Substitutions in an antibody Fv against a bacterial nucleotidyltransferase domain protein

The target is a bacterial polymerase beta nucleotidyltransferase domain-containing protein: MTMPNMPTLASELVQQIVDLVVQTCDPEKIVLFGSRARGTNKPDSDIDLFVVVKEASEPEWERSRPIDEALWPLRIPVDTQVVVRTPAEIEEWKGASLALETKALREGKVLYERQR

The starting Fv, with its heavy and light chains each numbered sequentially: VH: EVQLVQSGAEVKKPGSSVKVSCKASGYTFTNHLDSWVRQAPGQGLEWMGVISPGLGLTNYAQKFQGRVTITADESTSTAYMELSSLRSEDTAVYYCARQDFRRGTGLDYWGQGTLVTVSS VL: NFMLTQPHSVSESPGKTVTISCTRSSGSLGSRSVQWYQQRPGSAPTTVIYEGSKRPSGVPDRFSGSIDSSSNSASLTISGLKTEDEADYYCQSADYSSYVFVFGGGTKLTVL

Computed backbone of the complex, before any changes:
């Protein structure tokens, strides 16, 4: 039985997901982090995205919902983990070496940044 | 003015295939999902499958797996649904519908429908 | 997979209030998990409620939606019923575990 949506995990898929995120929440910046950013990933490793938005009125855990709703019907065989933060939230945690914000910005690969 | 305009009605024989088109306008085609839903005469709505034109990825309801193929042409902003091995119970109105990511799993704009009649 | 069960038909007089139920057979309905569509004869469906209780622009506020977790059901309520509300109404949700969209069987609303 052939599974639908058995995509290659090439950089094209990651870029297509980035494009979807840009259209969904109009971000300032998107950073790939985790094993895919380090190049230590397996084909089935998660796609970890740290997304910076100018403002957010929703609680943190609600912000990824539109992106999750767009992706789940497609049965992508890897999980996409999206964390959405504002610059104020990033600034608040700037000095914490173990904070997710610090790790993503330190270790991550910028895939999108809004042009001025 | 979001619009989804579908191809015209078709009459088909059992065992043949049909391909229905759905041309999108008034929005960025690659930023939304395109779902296909059918409705047999006097019956309810039945989801068939979905495509992300931006990702090029599809998913089909189990009932149609192996018979349905959904494709998209980004250059013409057109989605297509092809159903093969047609039977009389495939007689239905076939709709394309857009999913707006910001509205969860909702289908916010629908095409006008395409009647496909399968008869010998 | 789960099913969404709606009454086959409901009827009520103009000016009154009608409620159409949509019950999920297994697993829990989330508070934002249900959409409602209106389908007039010969026409494509249109959204009247999304994410459980939200109205699209242009839908009158006499249409409202709710989720009741104790009965595992959604409700579409139409107050101030008008003859133009006579249509078929479908609820819809998603089965995240099987990756499918699920529609209710539909309810024919007659305004007498």
């Amino acid at each position: 039985m052939t599974m639908p949506n058995m995509p290659t995990l090439a950089s094209e898929l990651v870029q297509q997901i980035v494009d979807l995120v840009v259209q969904t929440c109009d971000p300032e910046k998107i950073v790939l982090f985790g094993s895919r950013a380090r190049g230590t990933n397996k084909p089935d490793s998660d796609i970890d995205l740290f997304v910076v938005v100018k403002e957010a009125s929703e609680p943190e855990w609600e912000r990824s919902r539109p992106i999750d709703e767009a992706l789940w019907p497609l049965r992508i065989p890897v999980d996409t983990q999206v964390v959405v933060r504002t610059p104020a939230e990033i600034e608040e945690w700037k000095g914490a070496s173990l904070a997710l914000e610090t790790k993503a910005l330190r270790e991550g690969k910028v895939l999108y940044e809004r042009q001025r | 003015e979001v619009q989804l305009v579908q191809s015209g009605a078709e009459v088909k024989k059992p065992g043949s295939s049909v391909k229905v088109s759905c041309k999108a306008s008034g929005y960025t085609f690659t930023n939304h999902l395109d779902s296909w839903v059918r409705q047999a005469p006097g019956q309810g709505l039945e989801w068939m499958g979905v495509i992300s034109p931006g990702l090029g990825l599809t998913n089909y309801a189990q009932k149609f797996q192996g018979r349905v193929t959904i494709t998209a042409d980004e250059s013409t902003s057109t989605a297509y649904m092809e159903l093969s091995s047609l039977r009389s119970e495939d007689t239905a109105v076939y709709y394309c519908a857009r999913q707006d990511f910001r509205r969860g799993t909702g289908l916010d704009y629908w095409g006008q429908g395409t009647l496909v009649t399968v008869s010998s | 997979n789960f099913m969404l069960t709606q009454p086959h038909s409901v009827s009520e007089s103009p000016g009154k209030t009608v409620t159409i139920s949509c019950t999920r057979s297994s697993g829990s309905l989330g508070s934002r998990s249900v959409q409602w569509y209106q389908q007039r004869p010969g026409s494509a469906p249109t959204t009247v409620i999304y994410e459980g209780s939200k109205r699209p622009s242009g839908v009158p506020d006499r249409f409202s939606g709710s989720i009741d977790s104790s009965s595992n059901s959604a409700s579409l309520t139409i107050s101030g019923l008008k003859t133009e509300d006579e249509a078929d109404y479908y609820c819809q949700s998603a089965d995240y575990s099987s990756y499918v969209f699920v529609f209710g069987g539909g309810t024919k609303l007659t305004v007498l």

All structures and outcomes here are computed rather than measured, and real binding may differ.

1. If we put lysine in place of heavy Gly104, do we expect to lose affinity? Prediction: Yes, affinity falls sharply. The glycine, in CDR-H3, only grazes target Glu69, and with lysine the complex can no longer be modelled with confidence. A positive charge near a glutamate looks attractive, but the loop may need glycine's flexibility or small size. We keep the starting design.

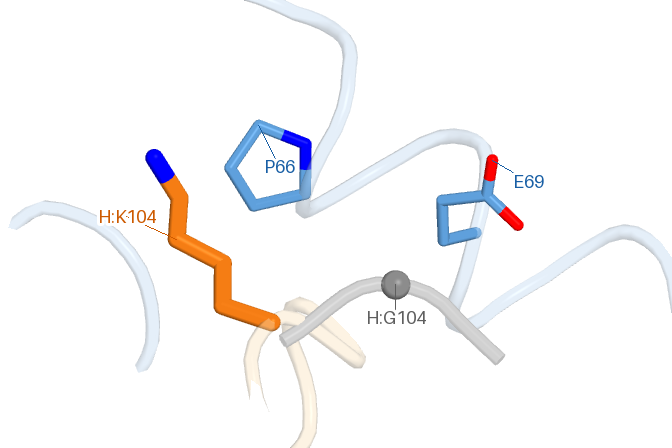
Lysine (orange) in place of heavy Gly104 (gray), laid onto the earlier pose beside target Pro66 and Glu69 (blue). Only one of the repeated predictions is pictured each time, with dashes for its possible hydrogen bonds; a bond that most other predictions lack is treated as absent in the text.

2. Are tyrosine in place of heavy Phe101 and arginine in place of light Tyr96, together, expected to enhance or reduce affinity? Prediction: They enhance it, giving the best design so far. In CDR-H3, tyrosine keeps phenylalanine's contacts with target Leu20 and Ala70 and trades Thr24 for Pro66 and Glu69. In CDR-L3, arginine still lies against target Trp72 and replaces a hydrogen bond to Glu69 with a salt bridge, while light Arg32 loses a backbone hydrogen bond to target Arg65. Either the ring's new contacts or the charge pairing could explain the gain, and both substitutions go forward.

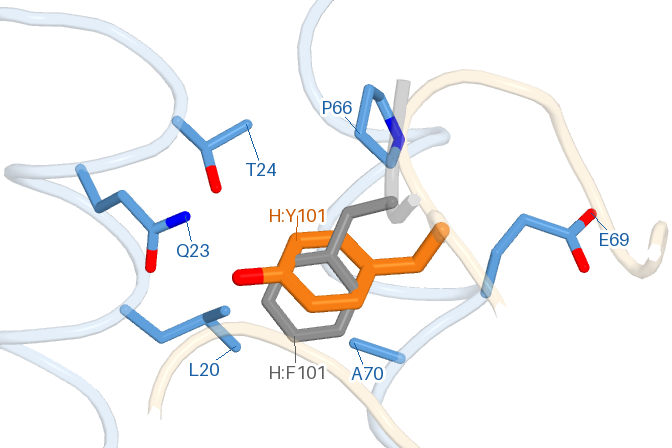
Tyrosine in place of heavy Phe101, with target Leu20, Thr24, Pro66, Glu69 and Ala70.

3. In your opinion, do aspartate in place of heavy Ser52 and tyrosine in place of light Arg96 push predicted affinity up or down? Prediction: Far down, and neither is kept. Beforehand, the serine in CDR-H2 touches target Leu74 and the arginine pairs with target Glu69; afterward, no reliable binding arrangement emerges. Since the starting design accommodates light Tyr96, suspicion falls on placing a charge beside a leucine, though this round cannot separate the substitutions.

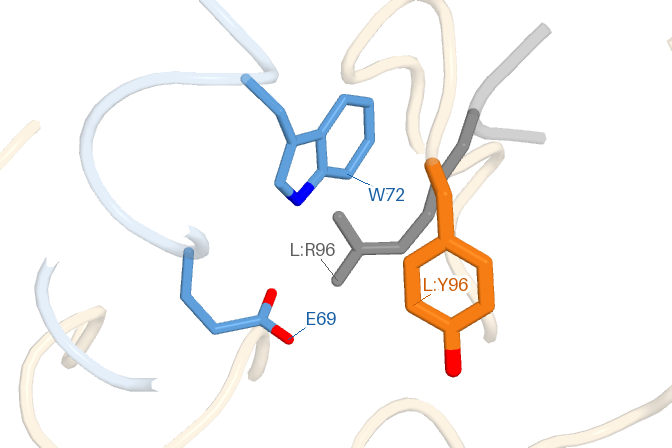
Tyrosine in place of light Arg96, laid onto the earlier pose beside target Glu69 and Trp72.

4. Should we prioritize asparagine in place of heavy Tyr101 when choosing binders to make? Prediction: No, set it aside; binding falls. Tyrosine rests against target Leu20, Pro66, Glu69 and Ala70, whereas asparagine merely brushes this patch. Heavy Asn59 also loses contact with target Leu74. A short polar side chain probably covers this largely nonpolar surface too poorly.

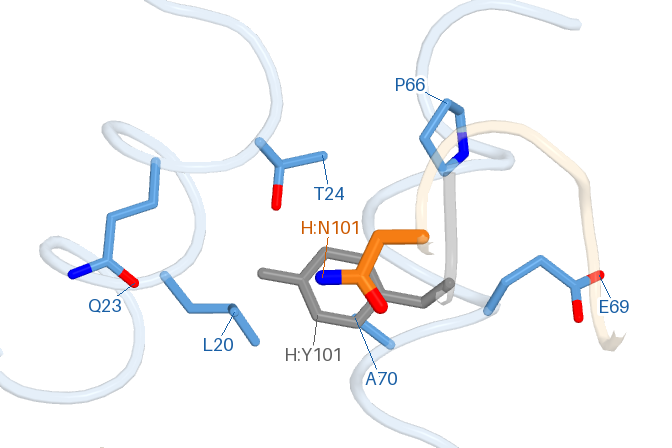
Asparagine in place of heavy Tyr101, with target Leu20, Pro66, Glu69 and Ala70.

5. Would you expect asparagine in place of heavy Ser52, with phenylalanine in place of heavy Tyr101, to loosen the binder's hold? Prediction: Yes, it loosens, and the pair is dropped. Asparagine touches target Leu74 as serine does. Phenylalanine retains target Leu20, Glu69 and Ala70 but misses Pro66. The cost could come from the missing hydroxyl, the extra bulk at heavy position 52, or both.

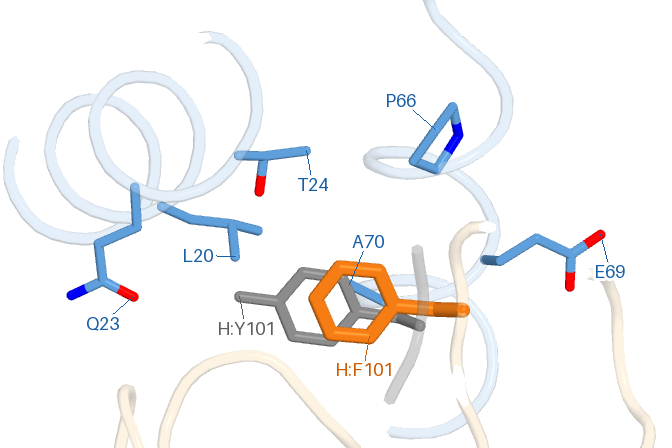
Phenylalanine in place of heavy Tyr101, with target Leu20, Pro66, Glu69 and Ala70.

6. If we put valine in place of heavy Tyr101, do we lose predicted affinity? Prediction: Yes, affinity falls. Valine reaches target Leu20 and Ala70 but gives up Pro66 and Glu69. Hydrophobic character alone seems insufficient without the reach of tyrosine, which stays.

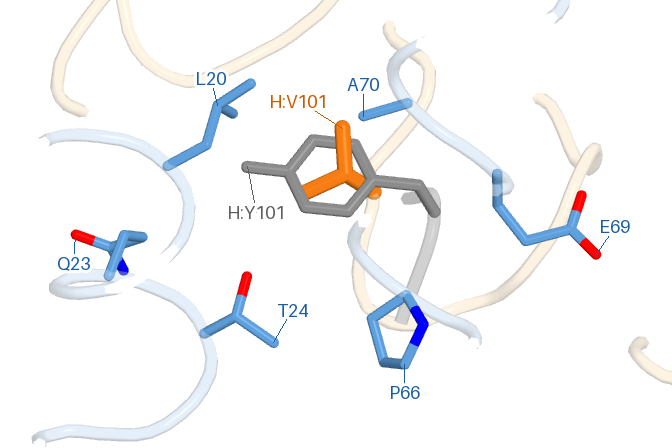
Valine in place of heavy Tyr101, with target Leu20, Pro66, Glu69 and Ala70.

7. Is leucine in place of heavy Gly54 expected to enhance or reduce affinity? Prediction: It enhances it. The glycine, in CDR-H2, scarcely meets target Gln16, while leucine settles against target Leu20 and Gln23. It plausibly buries helix surface that glycine leaves uncovered. This variant becomes the best design so far.

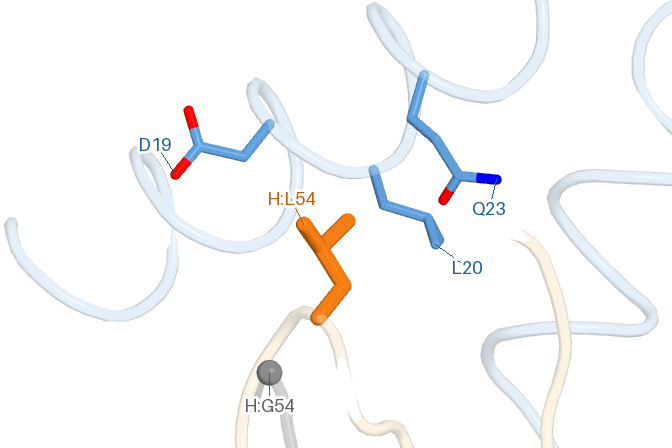
Leucine in place of heavy Gly54, with target Asp19, Leu20 and Gln23.

8. Would you say histidine in place of heavy Leu33 pushes modelled affinity up or down? Prediction: Up. The leucine, in CDR-H1, contacts target Ala70 and Pro73. Histidine fits against target Leu20, Ala70 and Leu74 and hydrogen-bonds to the Ala70 backbone. This mix of packing and polar bonding appears to outweigh losses elsewhere: heavy Leu55's backbone hydrogen bond to target Gln16, and heavy Tyr101's contact with target Pro66. Histidine joins the best design so far.

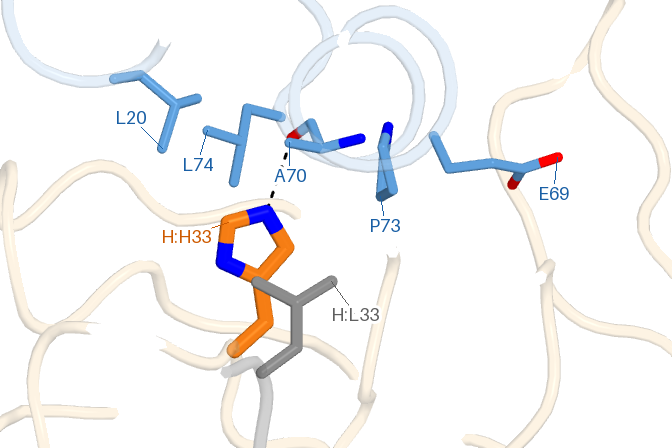
Histidine in place of heavy Leu33, with target Leu20, Ala70, Pro73 and Leu74.

9. Does phenylalanine in place of heavy Ser52 deserve priority among binders to make? Prediction: No, binding falls steeply. Serine sits against target Leu74, and the phenylalanine variant cannot be placed on the target with confidence. Although a leucine should welcome a nonpolar neighbor, there is probably no room for a ring. Serine stays.

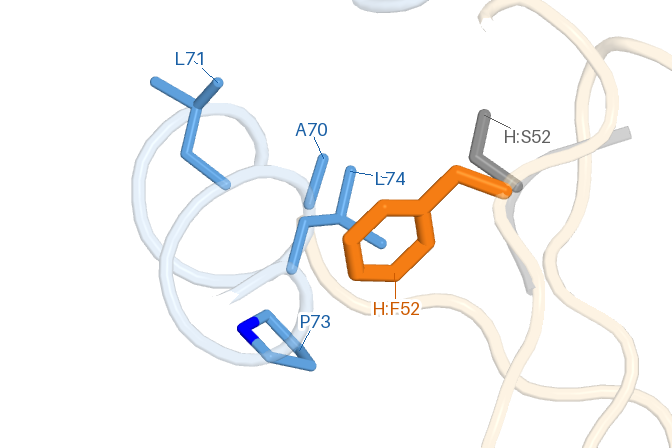
Phenylalanine in place of heavy Ser52, laid onto the earlier pose beside target Ala70, Leu71, Pro73 and Leu74.

10. Would you expect threonine in place of heavy Asn31 to loosen the hold? Prediction: No, the hold is about the same. This CDR-H1 position still touches target Gln23 but loses its backbone hydrogen bond to it, and heavy His33 loses contact with target Leu20. Neither lost interaction seems decisive. With no gain, we keep asparagine.

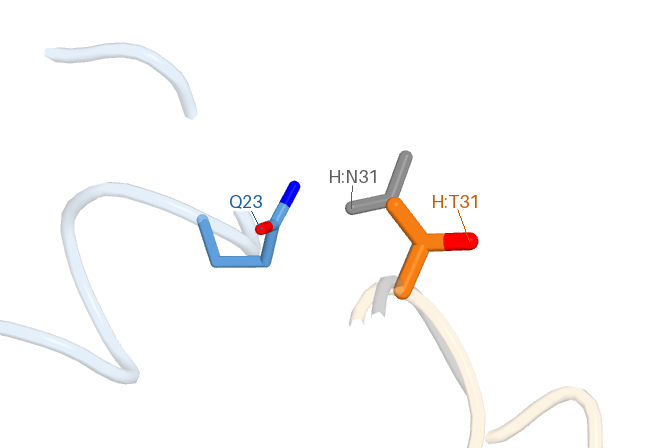
Threonine in place of heavy Asn31, with target Gln23.

11. If we put isoleucine in place of light Leu29, do we expect to lose affinity? Prediction: No, affinity is essentially kept. Neither side chain at this CDR-L1 position makes lasting contact with the target, which likely explains why such a conservative substitution matters little. The best design so far stands.

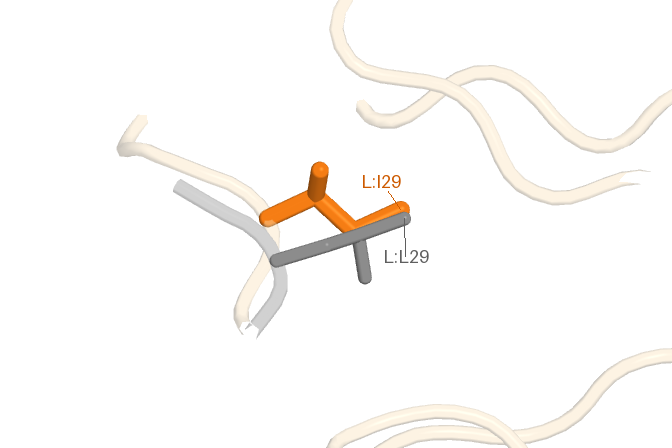
Isoleucine in place of light Leu29, with no target residue close enough to draw.

12. Is arginine in place of heavy Leu55 expected to enhance or reduce affinity? Prediction: It reduces it, so leucine stays. The leucine, in CDR-H2, lies against target Gln16 and Leu20. Arginine keeps the Gln16 contact and gains a salt bridge to target Asp19, but both it and heavy His33 lose touch with target Leu20. The new charge pair apparently fails to repay the lost hydrophobic packing.

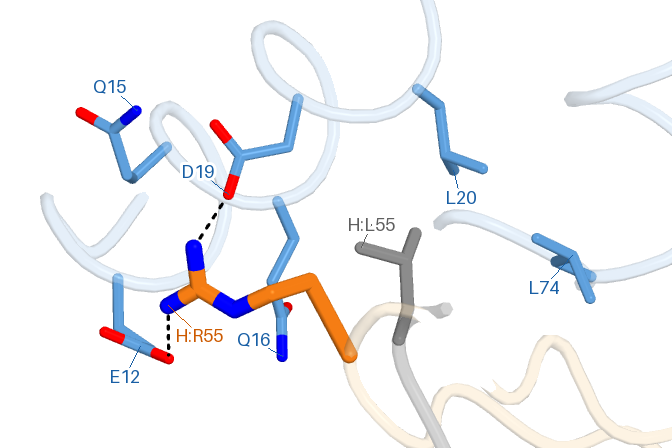
Arginine in place of heavy Leu55, with target Gln16, Asp19 and Leu20.

13. In your view, does histidine in place of heavy Leu57 push predicted affinity up or down? Prediction: Neither direction, it seems. Histidine preserves this CDR-H2 position's contact with target Leu74 and adds Ile76, while heavy His33 slips off target Leu20. These changes may cancel, or each may be minor. The substitution is not carried forward.

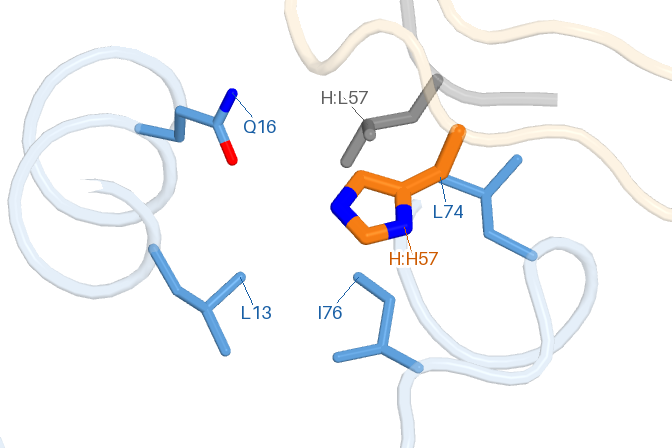
Histidine in place of heavy Leu57, with target Leu13, Gln16, Leu74 and Ile76.

14. Should we prioritize tyrosine in place of heavy His33? Prediction: No, binding falls greatly, and histidine stays. Tyrosine keeps the hydrogen bond to the target Ala70 backbone and the contact with Leu74, but trades packing against target Leu20 and Ala70 for Pro73. Heavy Asn31, Val50 and Leu54 also lose their packing against target Gln23, Pro73 and Leu20, respectively. The larger ring may wedge its neighbors away from the target.

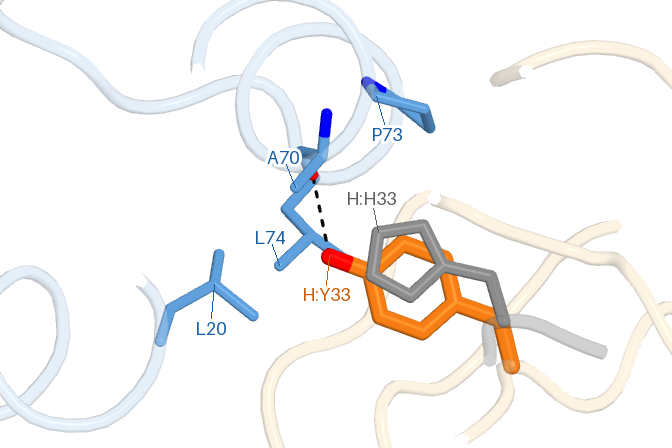
Tyrosine in place of heavy His33, with target Leu20, Ala70, Pro73 and Leu74.

The best design overall comes from round 8 and is predicted to bind far better than the start, with a confidently modelled interface. It carries histidine in place of heavy Leu33, leucine in place of heavy Gly54, tyrosine in place of heavy Phe101 and arginine in place of light Tyr96.

Its sequence is: VH: EVQLVQSGAEVKKPGSSVKVSCKASGYTFTNHHDSWVRQAPGQGLEWMGVISPLLGLTNYAQKFQGRVTITADESTSTAYMELSSLRSEDTAVYYCARQDYRRGTGLDYWGQGTLVTVSS VL: NFMLTQPHSVSESPGKTVTISCTRSSGSLGSRSVQWYQQRPGSAPTTVIYEGSKRPSGVPDRFSGSIDSSSNSASLTISGLKTEDEADYYCQSADRSSYVFVFGGGTKLTVL

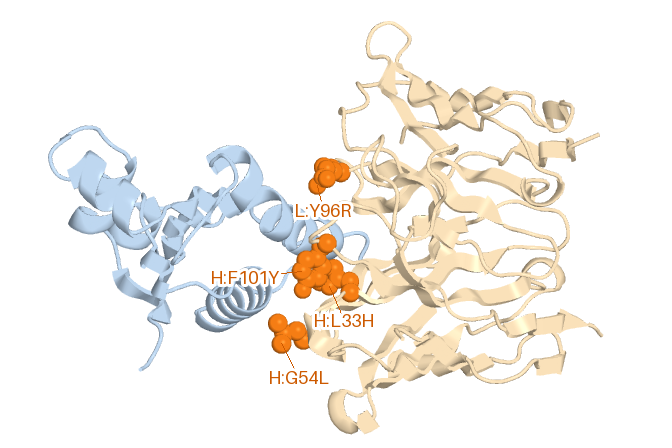
The final complex, with the target pale blue, the binder pale orange and side chains that differ from the start as orange spheres.

So what does this target want from a binder? The predictions favor close coverage of its helical surface around Leu20, Ala70 and Leu74. On the heavy chain, that means a compact, hydrogen-bonding histidine at 33, nonpolar leucines at 54 and 55, and a long aromatic side chain at 101, where tyrosine ends up against target Thr24, Glu69 and Ala70 and hydrogen-bonded to Gln23. On the light chain, the favored design pairs Arg96 with target Glu69, although its separate benefit is untested. Light Arg96, Ala94, Tyr99 and Phe101 also surround target Trp72.

The predictions favor keeping glycine at heavy 104 and a small serine at heavy 52, and are indifferent to the substitutions tried at heavy 31, heavy 57 and light 29. They argue against shortening heavy 101, enlarging the ring at heavy 33, or giving up nonpolar contact at heavy 55 for a salt bridge.